Mutating a nanobody against a methionine sulfoxide reductase

The target was peptide-methionine (R)-S-oxide reductase from an unclassified Pseudoalteromonas, possibly a single domain of it.

Target sequence: MKTCWTKHLTQEQKAVCEHGGTEYPHTGEYNNHFEKGVYACICCKLPLFDGDSKFKTGCGWPAFVKPFDNAVKYLVDETHGMKRTEVRCNKCDSHLGHVFDDGPTEEGTRYCINSICLSFDNYN

Starting nanobody, numbered sequentially along the chain: QVQLQESGGGLVQAGGSLRLSCAASGRTDSIYSMGWFRQAPGKEREFVATIYWEVPVTYYTDSVKGRFTISRDNAKNTVYLQMNSLKPDDTAVYYCAARDPYTQSLSSSEEYNYWGQGTQVTVSS

Predicted starting complex, target first:
């Protein structure tokens, strides 16, 4: 990740977005946020998720059915004895979260995303 | 400074189509997204559609989904709104708008920094 994308970030934001940490569950600004608009990368402002793709879960992090086309990229994450698929911003390579196969729709996916890695463009 | 110029408004019968254009000039390297709003007489201005400047990500208000398409021409700094299957309820002045990234501290609550003068769209039954 280039440092020019993260210069404006707080230390907490860098710990997650730049260094791959995980936001503490149920604390994120967008965890219980359901409004019309677009969620974008906090680092580079690339639009990532349609607000209509967001769904309610009890897991403590924002959850989305799918990103915009070509908005994210995927890496295998085998840390901590688990095999997960990491999701990163396709423009600036910032860590966003993980995707799982237990989603509620026909797509079958749940993108579990750290709220601190997102900004929101309100279109109401 | 960004300047926006709309064109393409007019009178059309219900079921018809129109294509609006919005040309951006000036400091266009600061544009984050461009979009369209509309205002019918006696109503508040409402969001219609937006497109992001660097990528073709779009977002539409529910009442126009499937009927309106927003697009852009990278070489001309121009955004288009193709309006199909027009209804009398689509009658309004349509405004082009552009916004900077949120970090520019426009704390006076305006999300859009730049506005065109508007173009009238009238849909007759």
């Amino acid at each position: 990740m280039k440092t020019c994308w993260t210069k404006h970030l707080t230390q907490e934001q860098k710990a997650v977005c730049e260094h791959g940490g995980t936001e503490y569950p149920h604390t994120g600004e967008y965890n219980n946020h359901f409004e019309k608009g677009v969620y974008a990368c906090i680092c580079c402002k690339l639009p990532l998720f349609d607000g209509d793709s967001k769904f309610k879960t009890g897991c403590g992090w924002p959850a989305f059915v799918k990103p915009f086309d070509n908005a994210v990229k995927y890496l295998v994450d085998e840390t901590h004895g688990m095999k997960r698929t990491e999701v990163r911003c396709n423009k600036c390579d910032s860590h966003l979260g993980h995707v799982f196969d237990d989603g509620p729709t026909e797509e079958g996916t749940r993108y579990c995303i750290n709220s601190i890695c997102l900004s929101f463009d309100n279109y109401n | 400074q960004v300047q926006l110029q709309e064109s393409g408004g007019g009178l059309v019968q219900a079921g018809g189509s129109l294509r609006l254009s919005c040309a951006a000039s000036g400091r266009t390297d600061s544009i984050y997204s461009m979009g369209w709003f509309r205002q019918a007489p006696g109503k508040e201005r409402e969001f219609v559609a937006t497109i992001y400047w660097e990528v073709p990500v779009t977002y539409y208000t529910d009442s126009v989904k499937g009927r309106f398409t927003i697009s852009r021409d990278n070489a001309k700094n121009t955004v288009y709104l193709q309006m199909n299957s027009l209804k009398p309820d689509d009658t309004a002045v349509y405004y082009c708008a552009a916004r900077d990234p949120y970090t520019q501290s426009l704390s006076s609550s305006e999300e859009y920094n730049y506005w065109g003068q508007g173009t009238q769209v009238t849909v007759s039954s």

All structures and binding effects described here were computed, and none were measured.

The first candidate changed the nanobody's T to I at position 50, Y to F at 52 and Y to Q at 112. It underperformed in silico against the starting design, which remained the template. No reliable pose emerged. All three original residues had touched the target's Y123, though Y112 only faintly. Phenylalanine lacks the hydroxyl with which Y52 could hydrogen-bond to target D121 and Y123, one possible cause.

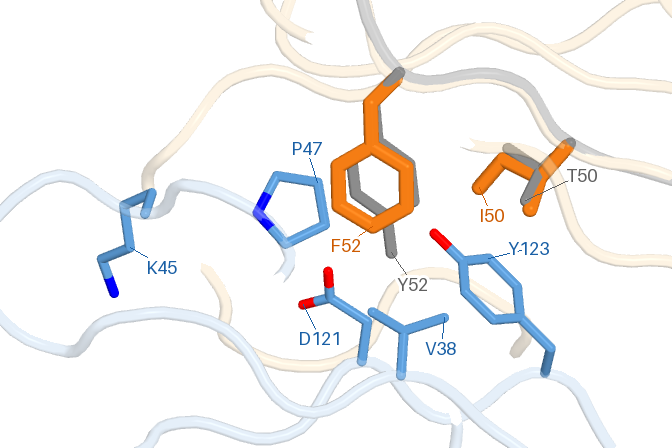
Y to F at 52 and T to I at 50, overlaid on the template's pose near target V38, D121 and Y123, with old side chains gray, new ones orange and target residues blue. In every panel, a dashed line is a polar contact in that particular model; a bond that most other predictions lack is treated as absent in the text.

Next came Y to H at position 52, Y to I at 59 and R to L at 99. Computed binding went down, and the template stayed. The complex could not be modelled confidently, but leucine cannot replace R99's salt bridge to target D121, and both tyrosines had lain against target V38 and Y123.

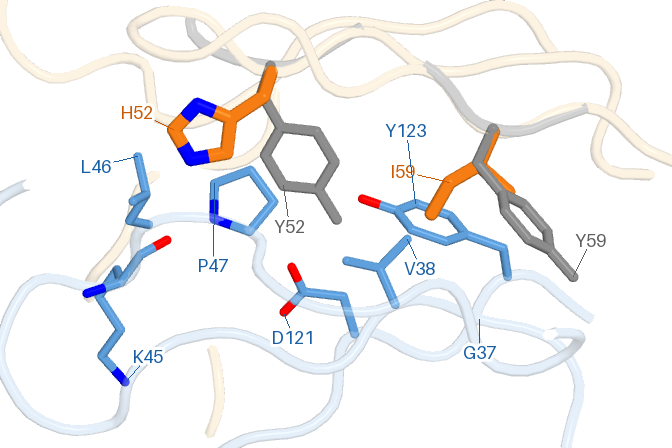
Y to I at 59 and Y to H at 52, overlaid on the template's pose near target G37, V38 and Y123.

With a single mutation, S to R at position 108 in CDR3, predicted affinity rose sharply, and this candidate became the template. The serine had made no steady contact, whereas the longer arginine reached the target's last residue, N124. The pose also shifted. Binder Y59 and the Y60 backbone gained hydrogen bonds to target D50 and Y123, respectively, while Y32 lost its bond to D121 and Y52 its bond to Y123. The benefit may therefore have involved the whole repositioning.

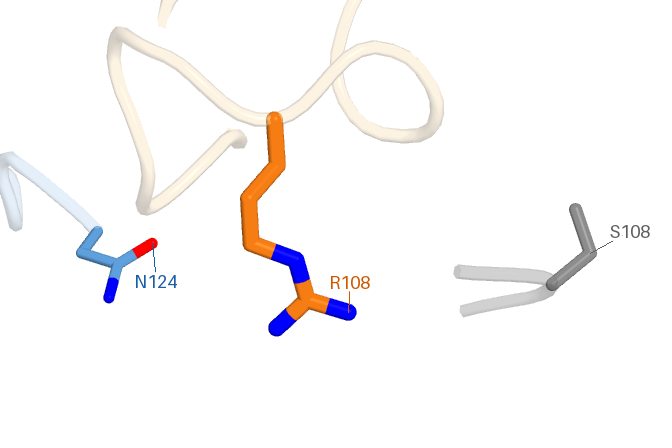
S to R at 108 beside target N124, with the old binder overlaid on the new pose.

The fourth candidate combined W to I at position 53, L to I at 106 and E to K at 110. Predicted binding was improved, and all three were carried forward. Only position 106 contacted the target steadily. Isoleucine kept leucine's packing on target N122 and Y123 and its backbone bond to N122, and added contact with D121. Neighbouring S107 gained a backbone bond to Y123, and S105 switched its hydrogen bond from N122 to N124. Branched isoleucine favors an extended backbone, which may suit this pairing, though it was not tested alone.

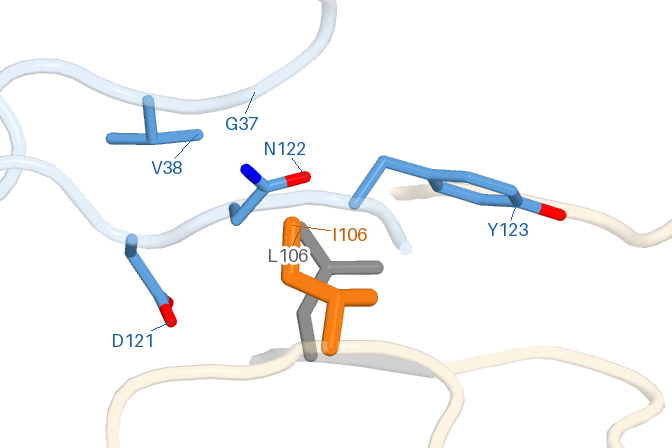
L to I at 106 beside target D121, N122 and Y123.

Changing S to I at position 30, Y to F at 102 and S to L at 105 was predicted to be very damaging, and the candidate was dropped. It gave no dependable pose. Of the three, only S105 had held a steady contact, and leucine has no hydroxyl to bond with the backbone of target N124.

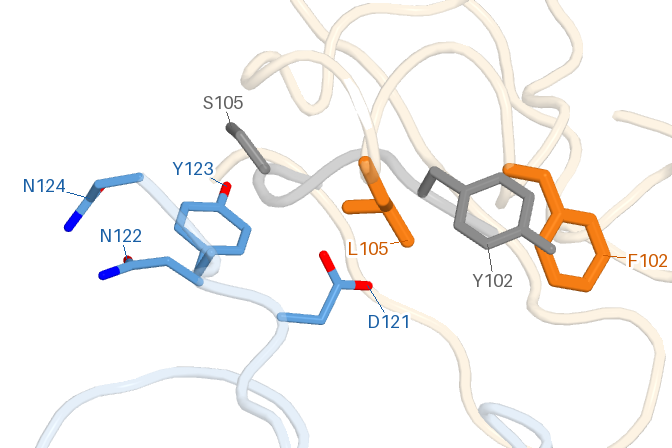
S to L at 105 and Y to F at 102, overlaid on the template's pose near target D121 to N124.

The sixth candidate carried D to S at position 29, V to S at 55 and Y to I at 59. It outperformed the template in silico and replaced it. Position 29 made no steady contact, and S55 only grazed target L46, which valine had packed against. I59 still touched target Y123 but gave up the tyrosine's hydrogen bonds to G37 and D50. Binder D62 regained a salt bridge with target K36, yet with so much lost, the contacts do not readily explain the gain.

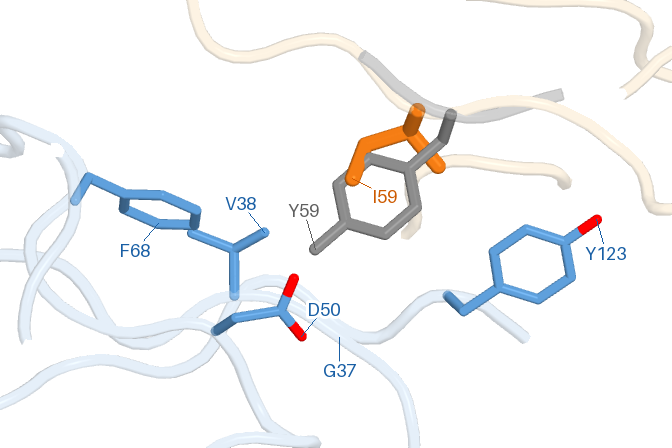
Y to I at 59 near target G37, V38, D50 and Y123.

Predicted affinity fell with S to N at position 55, I to Y at 106 and S to Y at 107, so none was kept. N55 rested on target L46 and Y106 reached G37, but Y107 lost the serine's hydrogen bonds to Y123. Framework F47 and CDR2's I59 also left that target ring, suggesting that the added bulk disturbed the fit around it.

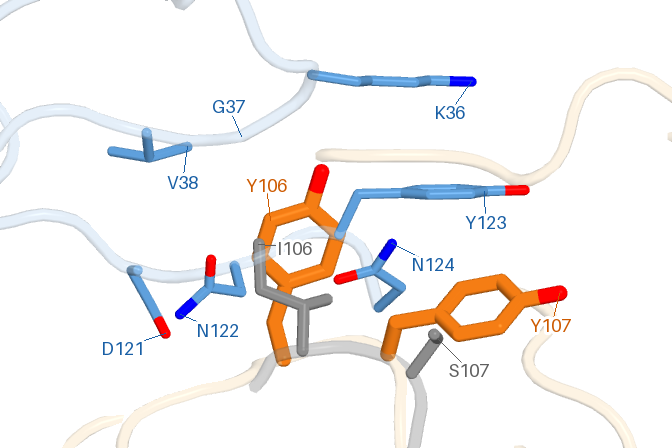
I to Y at 106 and S to Y at 107 near target G37 and D121 to N124.

The eighth candidate had Y to W at position 32, I to N at 106 and S to W at 107. Computed binding went down steeply, leaving the template in place. W32 preserved the bond to target K45's backbone, but the pose changed. Polar N106 made no steady contact, W107 moved to target A40, K45 and S119, and S105 and R108 both let go of N124.

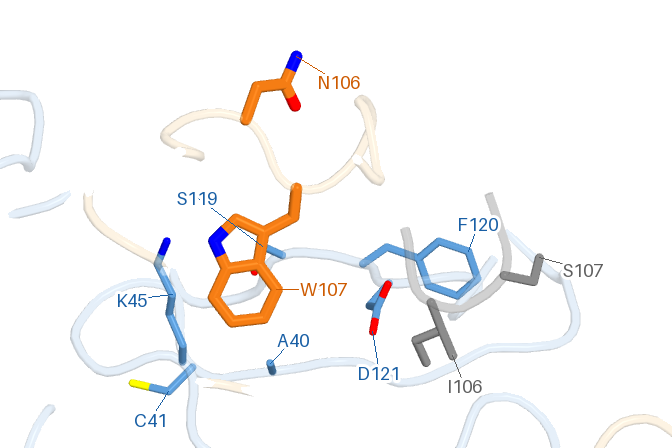
S to W at 107 and I to N at 106 near target A40, K45 and S119, with the old binder overlaid on the new pose.

S to W at position 107 was then tried alone. Predicted binding was greatly reduced, and the serine stayed. No credible pose was found. Serine had bonded to the backbone of target Y123 through both its own backbone and its hydroxyl, a close approach that probably leaves no room for a large ring.

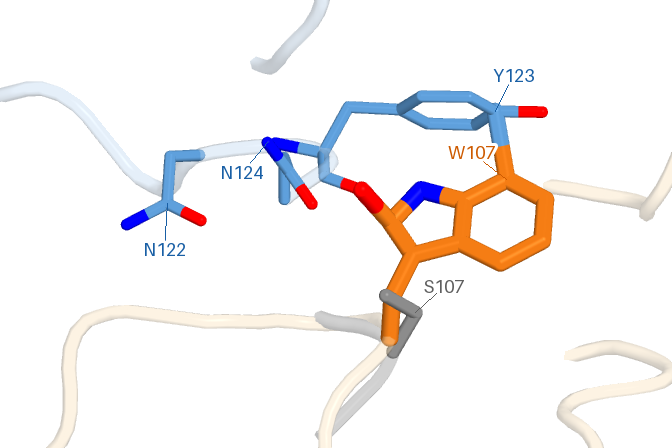
S to W at 107 beside target N122, Y123 and N124.

The tenth candidate, with Y to F at position 52, I to F at 106 and R to S at 108, badly underperformed in silico and was discarded. F106 touched more of the target, adding G37 and V38. However, F52 lost the hydrogen bond to target D121, S108 no longer reached N124, and S107 lost its backbone pairing with Y123. The wider packing apparently did not compensate.

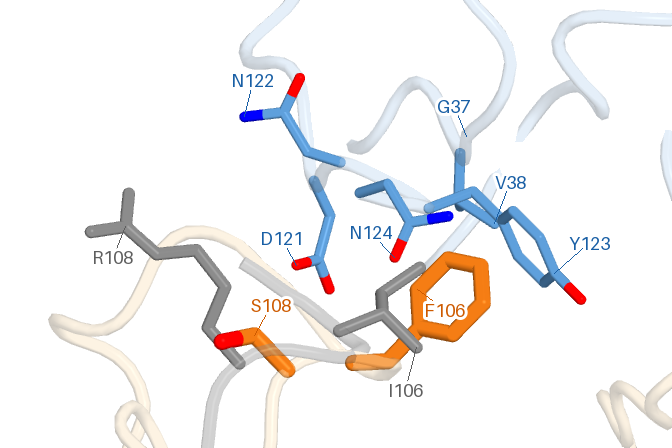
I to F at 106 and R to S at 108 near target V38 and D121 to N124.

After I to S at position 59, Q to N at 104 and S to D at 105, predicted affinity fell far below the template's, and the mutations were rejected. The pose was uncertain. Serine offers less surface to target Y123 than isoleucine, and aspartate would bring a negative charge near the acidic D121.

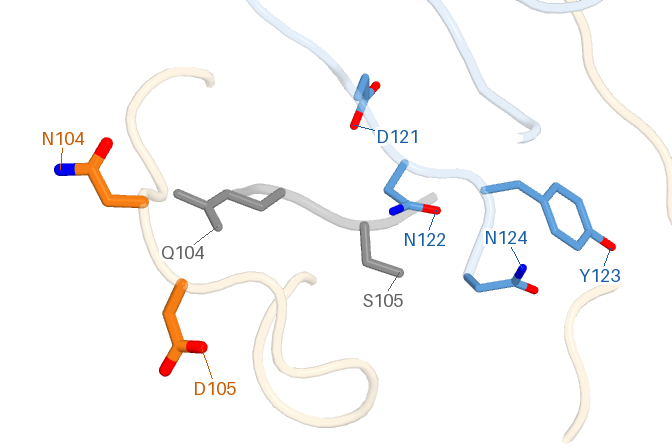
S to D at 105 and Q to N at 104, overlaid on the template's pose near target D121 to N124.

The twelfth candidate introduced S to H at position 55, R to H at 99 and S to L at 105. These were predicted to be highly damaging and were not retained. Without a reliable pose, the cause can only be inferred. Histidine is shorter than arginine and mostly neutral, so it is a poor salt-bridge partner for target D121, and the S105 hydroxyl was again missing.

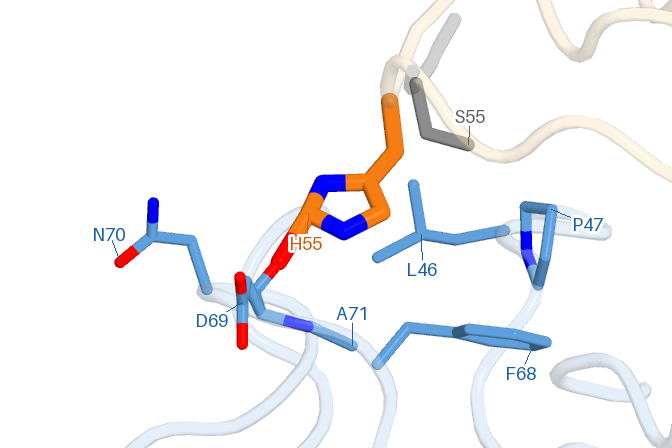
S to H at 55 near target L46, P47 and F68.

R to Q at position 108, on its own, left predicted binding essentially unchanged, and the template kept its arginine. Glutamine lay against target N124 as arginine had. Since serine did not reach that residue, length seems to matter more here than charge.

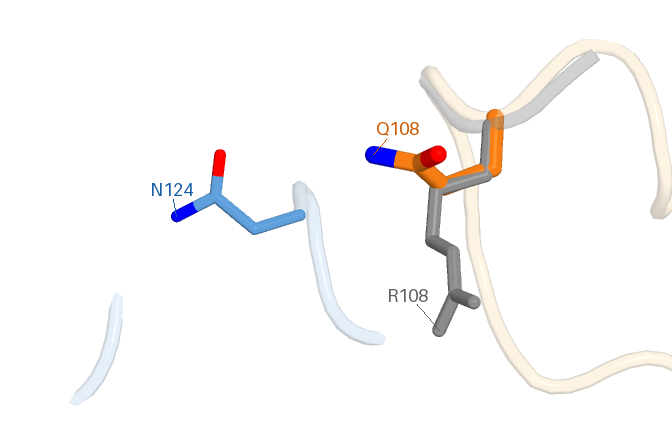
R to Q at 108 beside target N124.

The fourteenth candidate changed Q to I at position 104, S to N at 105 and I to N at 106. Computed binding went down markedly, so it was set aside. In a shifted pose, I104 touched target D121 but lost the backbone bond to N122, N106 had no steady partner, and S107 separated from Y123. This run of CDR3 seems to hold the target's tail as a unit.

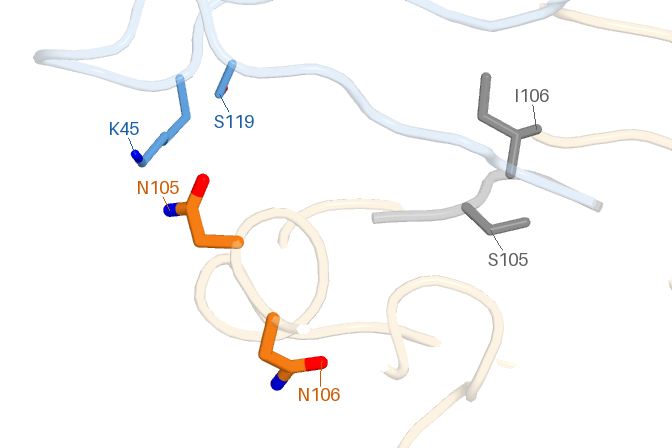
I to N at 106 and S to N at 105 near target K45 and S119, with the old binder overlaid on the new pose.

Y to D at position 32, S to T at 105 and I to L at 106 together greatly reduced predicted binding, and the template stood. No trustworthy pose resulted. Leucine had been accommodated at 106 earlier, which points toward the other two mutations. Aspartate removed the ring that lay along target K45, and threonine's extra methyl may have crowded the loop.

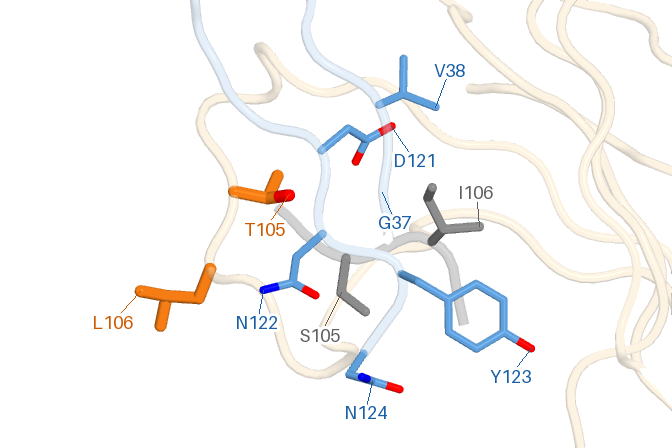
I to L at 106 and S to T at 105, overlaid on the template's pose near target D121 to N124.

The sixteenth candidate joined Y to D at position 32 with Y to M at 52 and I to V at 106. It too underperformed heavily in silico and was dropped. Its placement was unresolved, but it lacked both tyrosines that had covered target K45, V38 and P47, and valine offered less surface to the target's tail.

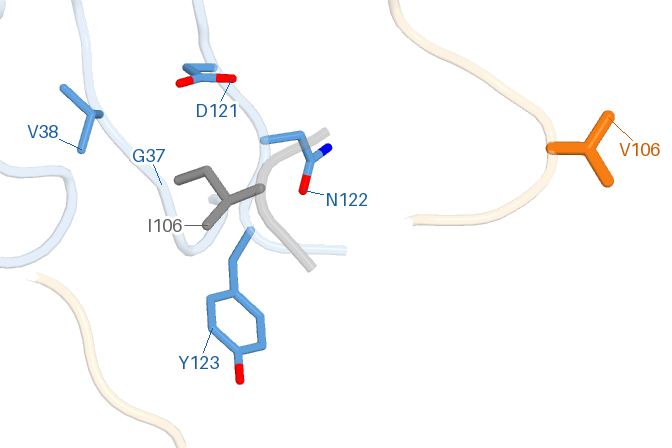
I to V at 106, overlaid on the template's pose near target D121, N122 and Y123.

With Y to F at position 32, Y to L at 52 and E to D at 54, predicted affinity fell sharply, and the template was retained. Again no pose was dependable. The missing hydroxyls had been available to bond with the K45 backbone and D121 of the target, and the shorter aspartate may not reach target K91 as glutamate did.

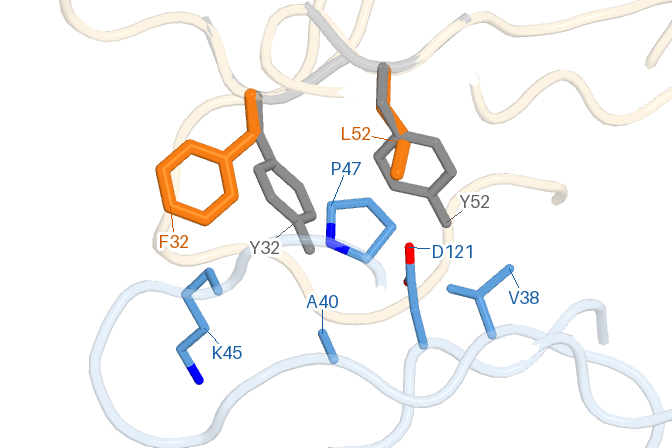
Y to L at 52 and Y to F at 32, overlaid on the template's pose near target V38, K45, P47 and D121.

The best design overall was the sixth candidate, which far outperformed the start in silico and had a confidently modelled interface. It carried S29, I53, S55, I59, I106, R108 and K110.

Final sequence: QVQLQESGGGLVQAGGSLRLSCAASGRTSSIYSMGWFRQAPGKEREFVATIYIESPVTIYTDSVKGRFTISRDNAKNTVYLQMNSLKPDDTAVYYCAARDPYTQSISRSKEYNYWGQGTQVTVSS

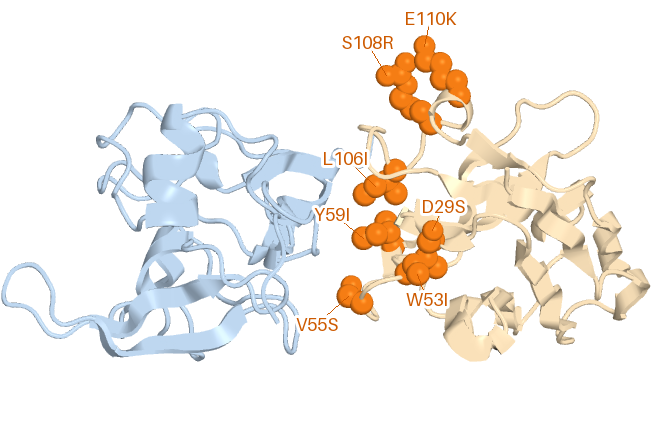
The final complex, with the target pale blue, the binder pale orange and side chains that differ from the start as orange spheres.

For this target, the predictions favor a CDR3 that runs along the tail from D121 to N124, with binder positions 104, 106 and 107 pairing backbone to backbone. They favor small serines at 105 and 107, isoleucine at 106, and a long side chain such as arginine or glutamine at 108. Around this core, the best model had binder F47 and I59 against target Y123, V57 against P47 and F68, Y32 bonding to the K45 backbone, and Y52 covering V38 and P47 while bonding to D121. Binder R99, E54 and D62 formed salt bridges with target D121, K91 and K36, respectively.

The clearest thing to avoid is a bulky ring at 107, where tryptophan alone was predicted to be very damaging. The predictions also disfavored asparagine or aromatics at 106 and replacements of Y32, Y52, R99 or S105, although these were only tested alongside other mutations.